The surface this binder covers, on a DUF218 domain-containing protein from Acetobacter, is assembled from several helices and the loops around them. It presents aromatic side chains, exposed backbone, and charges of both signs.

Target sequence: MTPIIIFGAALRPDGSATETLRRRIAAAVAHGWRIGDALYVPTGGVPQSGVTEAQVMTALLLDAGIARDAILPEDRAGDTCDSVLICSDMLRELGHRGPVSIVTSDFHMMRCAAMALFAGWRITRVPATALHPRGRAWRMWVWAREFPATAWDVALVVLWRAGVMKTP

Starting binder, a minibinder of 67 residues: HKLTPEERIEKGAKLFSYYYDSPPDIIIDYYLQLKAKYGDKLSEAELVAAAVALATAYVLAEFAKLL

The predicted pose of the binder on its target:
């Protein structure tokens, strides 16, 4: 069994999935069918109109033909760091020690992958192609944000590994 | 519906962490909606600026619910 962690994206205010989230699910489903024997782990627990990201992703996975027993939702995480820590504990409790596939949008992959690596996982990166604005200003803004956020999140993961910080 | 000051701080910190994480997703969603409606009238820079403004307003409204 190969876990595929699917990082959540913000829902619309009415609780419906954004295009970003739909593309992450499509990438995860394609990857899971390619490798076989997949356990899909949609993660994200901040509710919008009564539903969490994980709940919405679970519905999308079911609609794509993934069996219910191949889906292990994580619906408590409040942010990306929570997702990595909680999913790590869940997978270790299941006895999993092998590699983990990481599904997220291409612009977010460095952050998610770095956290999973420092959490002690061997990883396969599965980027979902994002529809996003074109242009230098967008790219500069995203990278100006993603680099410091990666440094901060990795520091939190290191503290968690050292036992200084507990899983949320 | 009334939050204690401690509950307000806790919920505010969680919202900050979430919306610090989420702005690209929210901006992309507004951008795609604006591009579909105004893409023939607005430049890419104008579409992005409007999407950022809408995303900012939405996030501020979510924090305002804690007051």

All structures and binding outcomes here are computed, and none has been measured. The binder's first helix makes most of the starting contacts, running from the target's D79 and R111, past F107, W138 and W141, to the loop at L131–P133. The second helix adds contacts at P133, P13 and Q48. Each step edits one binder residue and is compared with the incumbent, the best design so far.

The first step, I28M, is predicted to impair binding. The binder's I28 nestles among the target's F107, H132 and W138. With methionine there is no reliable pose from which to read new contacts. A compact, branched side chain may fit this site better than a long, flexible one. The starting design remains the incumbent.

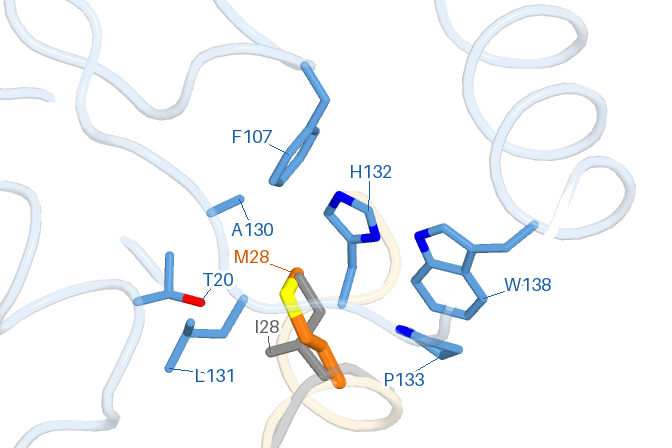
I28M beside the target's F107, H132 and W138, with the old side chain gray, the new one orange and target residues blue. Only one of the repeated predictions is pictured each time, with dashes for its possible hydrogen bonds; the text goes by what most predictions agree on, which may be fewer bonds.

Y19F is expected to make little difference and is set aside. Removing the hydroxyl ends a hydrogen bond to the target's Q48, and phenylalanine finds no lasting contact. The binder's Y18 gains a bond to the backbone of target L11, so the lost bond is either unimportant or compensated.

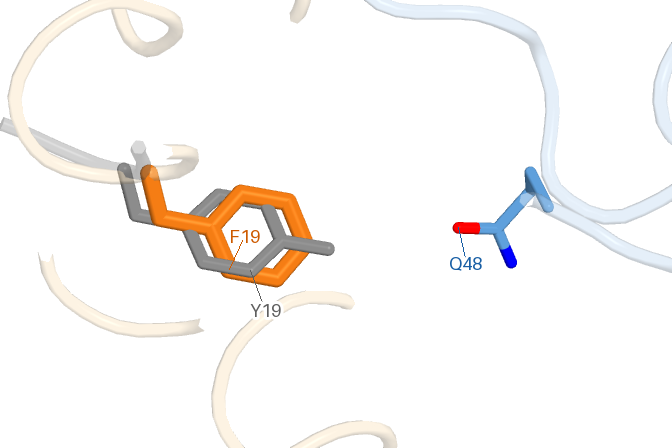
Y19F with the target's Q48.

P24L also ranks about level with the incumbent, which stays. Proline rests against the target's F107, W138, W141 and R145. Leucine keeps the aromatic partners and exchanges R145 for V142, suggesting that nonpolar contact here matters more than the proline ring itself.

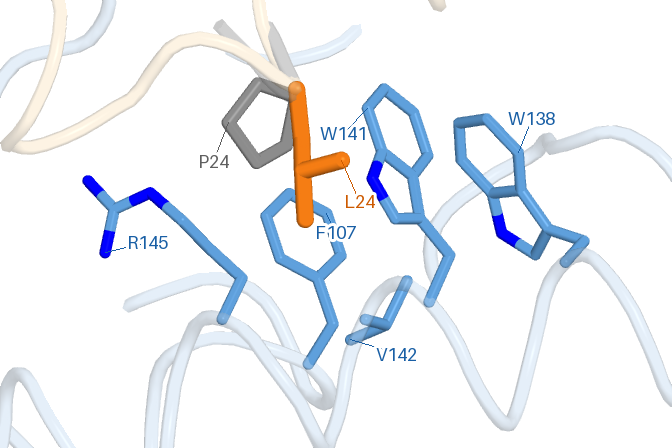
P24L among the target's F107, W138, W141, V142 and R145.

Y58R, in the second helix, is predicted to improve binding. Tyrosine lies against the target's P13 and hydrogen bonds to Q48. Arginine keeps the P13 contact but bonds instead to the backbone of target L11. Its long side chain ends in hydrogen bond donors, which plausibly suit an exposed loop carbonyl. This design becomes the incumbent.

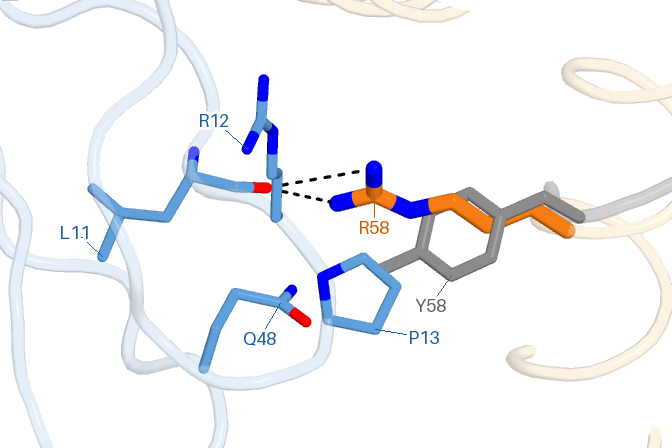
Y58R with the target's L11, R12, P13 and Q48.

S22N is expected to hurt. Serine only grazes the target's A10, whereas asparagine presses against it and hydrogen bonds to its backbone. Meanwhile the binder's D25 loses its own contact and backbone bond with A10, so the new interaction may simply displace an existing one. Serine stays.

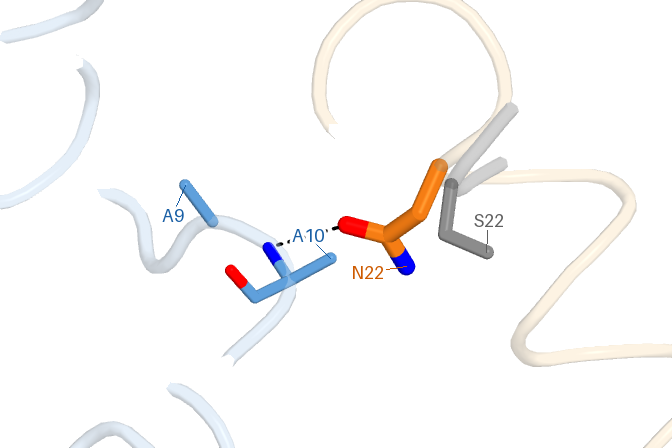
S22N beside the target's A9 and A10.

With L60V, predicted binding is essentially unchanged. Neither side chain at this second-helix position makes sustained contact with the target, which fits the flat result, although the binder's D25 stops resting against target A10. The edit is not kept.

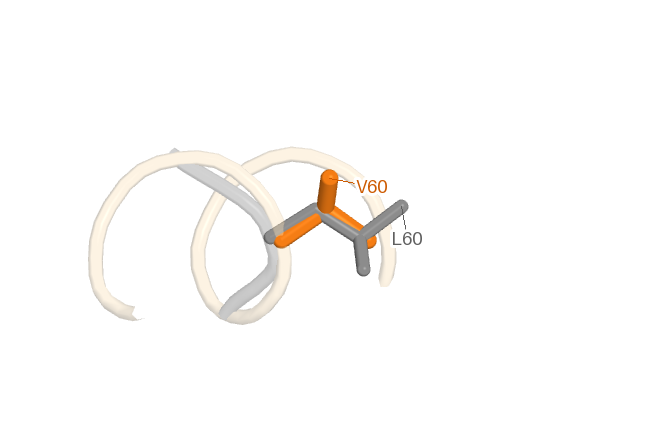
L60V, with no target residue near enough to be drawn.

D25Y is predicted to destabilize the complex. Aspartate forms a salt bridge with the target's R24, contacts A9 and A10, and bonds to the A10 backbone. Tyrosine leaves A10, reaches T20, F107 and H108, and hydrogen bonds to R24 and H108. The broader contact apparently cannot replace a small acidic group paired with arginine, and D25 is retained.

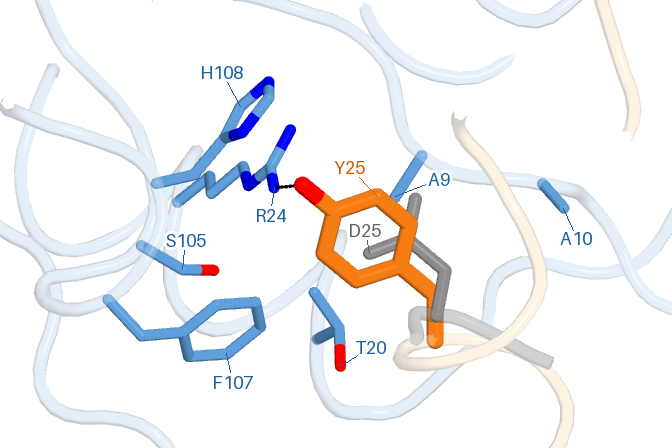
D25Y with the target's A9, A10, T20, R24, F107 and H108.

R58E ranks worse than the incumbent. Glutamate still touches the target's P13, but a carboxylate cannot donate a hydrogen bond to the L11 backbone. The binder's Y18 picks up a bond to that backbone without rescuing the result. Of the side chains tried at 58, only arginine bonds to L11, which may be its advantage, and it stays.

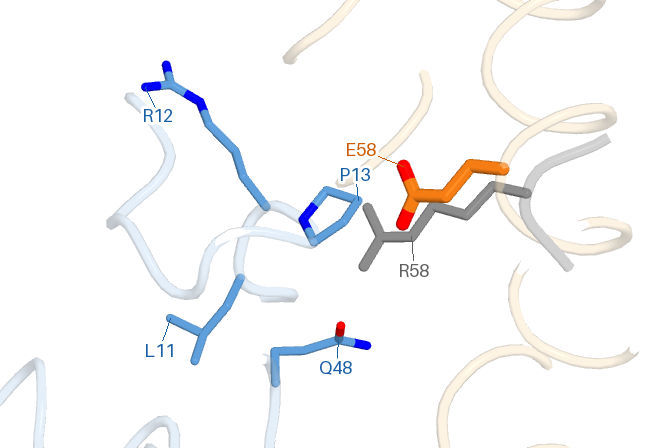
R58E with the target's L11, R12, P13 and Q48.

Shortening a side chain by I27V leaves the prediction about where it was. Isoleucine leans on the target's W141, and valine leans on W138 instead. Either branched residue seems able to find a tryptophan to cover, and the incumbent keeps isoleucine.

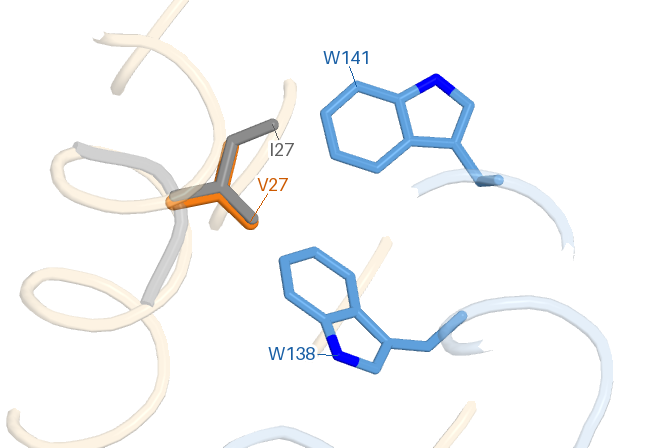
I27V beside the target's W138 and W141.

D29Y is predicted to diminish binding. Aspartate lies against the target's R12 and T18 and forms a salt bridge with R12. Tyrosine keeps both neighbors but gives up the charge pair. It also reaches target P13, which the binder's R58 ceases to touch. Either loss could contribute, and new bonds from binder Y18 to target Q48 and E53 do not make up the difference. The edit is dropped.

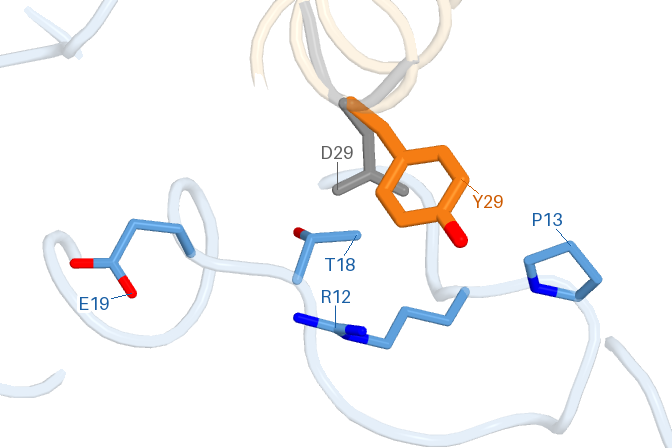
D29Y with the target's R12, P13, T18 and E19.

The next step, I28Y, is expected to hurt. As with methionine, the model cannot place the binder with confidence, so the new contacts are unknown. A bulky ring may overfill the space that isoleucine occupies between the target's F107, H132 and W138. The incumbent stands.

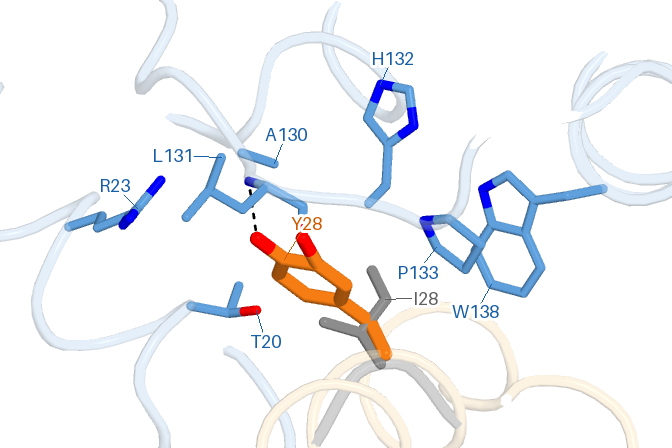
I28Y near the target's L131, H132, P133 and W138.

P23F is predicted to boost binding by a large margin. In the incumbent, proline contacts the target's R145. Phenylalanine lies against W141 instead, where a broad aromatic ring suits the tryptophan surface. Replacing proline also restores a backbone NH, which may let the helix settle differently. The binder's Y20 gains contact with target R145 and a bond to its backbone, and Y18 bonds to target E53, while D25 loses its bond to target A10 and D21 loses some packing. The gain may therefore reflect rearrangement as well as the ring. The new incumbent carries F23 and R58.

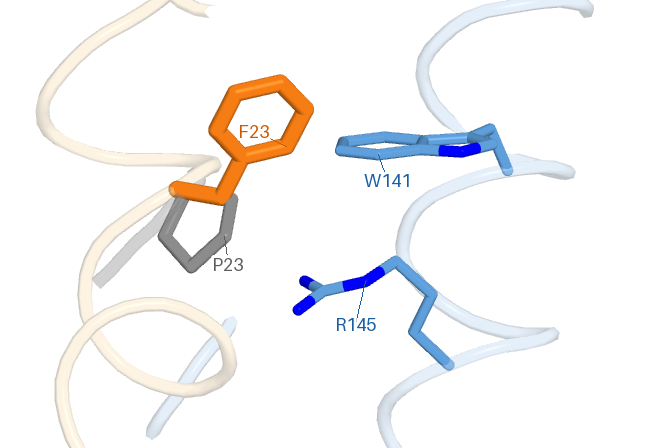
P23F with the target's W141 and R145.

D21L ranks far worse. Aspartate forms a salt bridge with the target's R111 and hydrogen bonds to both the side chain and backbone of T80. Leucine merely touches R111, and the binder's S17, Y20 and P24 lose contacts too. Although aspartate sits close to the like charges of target D79 and D153, its polar network evidently outweighs any repulsion. D21 stays.

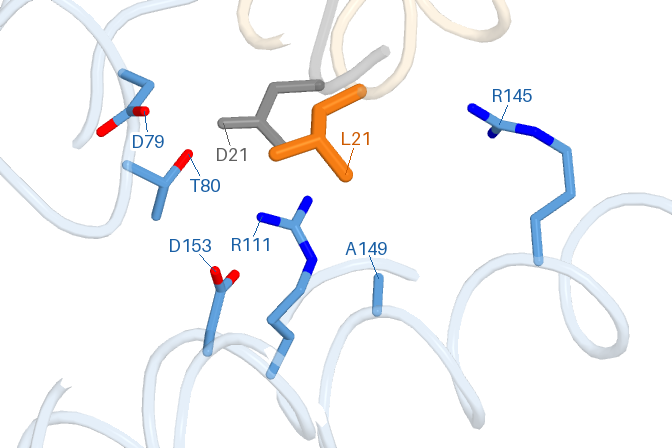
D21L among the target's D79, T80, R111, R145 and D153.

S22N, tried now alongside F23, has no clear predicted effect. Asparagine again turns serine's glancing contact with target A10 into packing and a backbone hydrogen bond. This time the binder's D25 has no bond to A10 to lose, which may explain why the earlier penalty disappears. An edit's effect can depend on its neighbors. With no gain, serine remains.

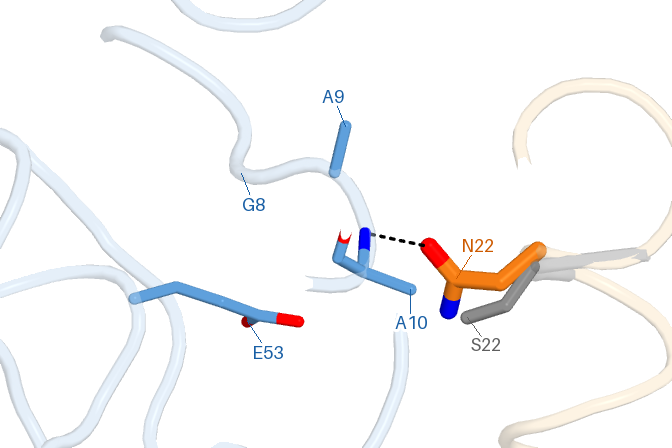
S22N with the target's G8, A9, A10 and E53.

I28D is predicted to impair binding. Aspartate contacts the target's L131 and H132 and bonds to the H132 backbone, but abandons F107 and W138. New salt bridges from the binder's K14 to target D79 and D82 do not offset the change. Taken with methionine and tyrosine, this suggests that the site needs both nonpolar character and a particular shape. Isoleucine is kept.

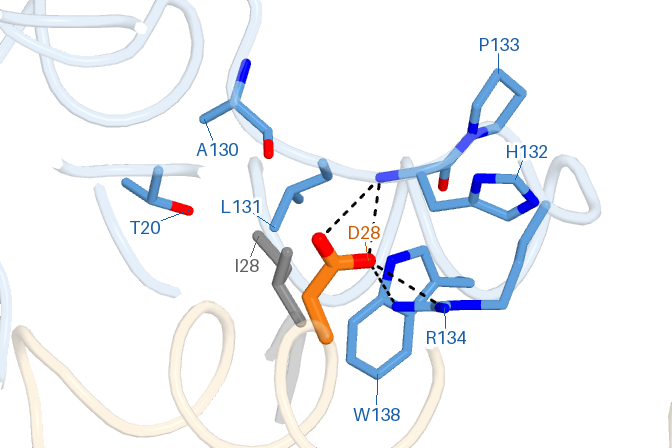
I28D near the target's L131, H132, P133 and W138.

I26F is expected to hurt, and the incumbent is unchanged. Both side chains rest on the target's A10, so the larger ring finds no new partner. The binder's Y18 loses its bond to target E53, and D25 loses contact with target A9. The extra bulk may nudge these neighbors, though the contacts at 26 do not themselves explain the result.

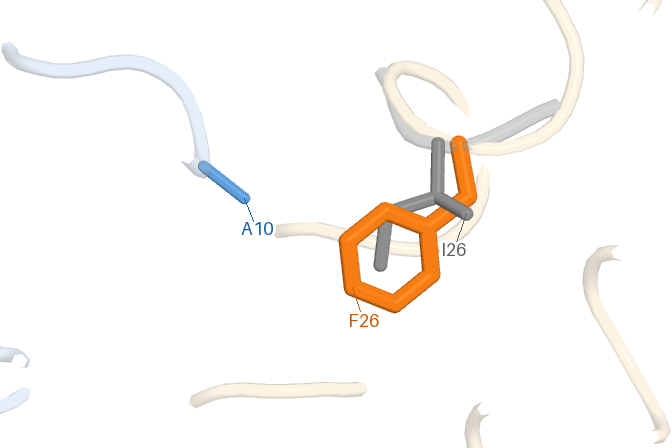
I26F beside the target's A10.

The best design overall combines Y58R and P23F. It ranks far better than the start, and its interface is predicted with confidence.

Final binder: HKLTPEERIEKGAKLFSYYYDSFPDIIIDYYLQLKAKYGDKLSEAELVAAAVALATARVLAEFAKLL

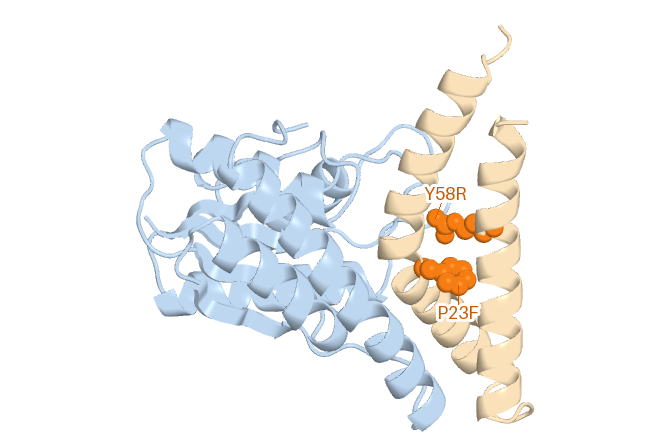
The final complex, with the target pale blue, the binder pale orange and the side chains that differ from the start as orange spheres.

For this target, the predictions favor a helix that combines acidic anchors with well-fitted nonpolar side chains. Binder D21 pairs with the target's R111 and T80, and its replacement carries the largest predicted penalty. Binder D25 and D29 pair with the target's R24 and R12. On the target's aromatic patch, the preferred residues are phenylalanine at binder position 23, against W141, and isoleucine at 28, among F107, H132 and W138. Binder positions 24 and 27 tolerate the nonpolar alternatives tried. From the second helix, arginine at 58 is favored, reaching the backbone of target L11.

The predictions argue against trading the aspartate anchors for leucine or tyrosine, putting a longer, bulkier or charged residue at binder position 28, adding an aromatic ring at 26, or placing an acid at 58. Asparagine at 22 brings no predicted gain despite its hydrogen bond, so judge each new contact together with what its neighbors give up.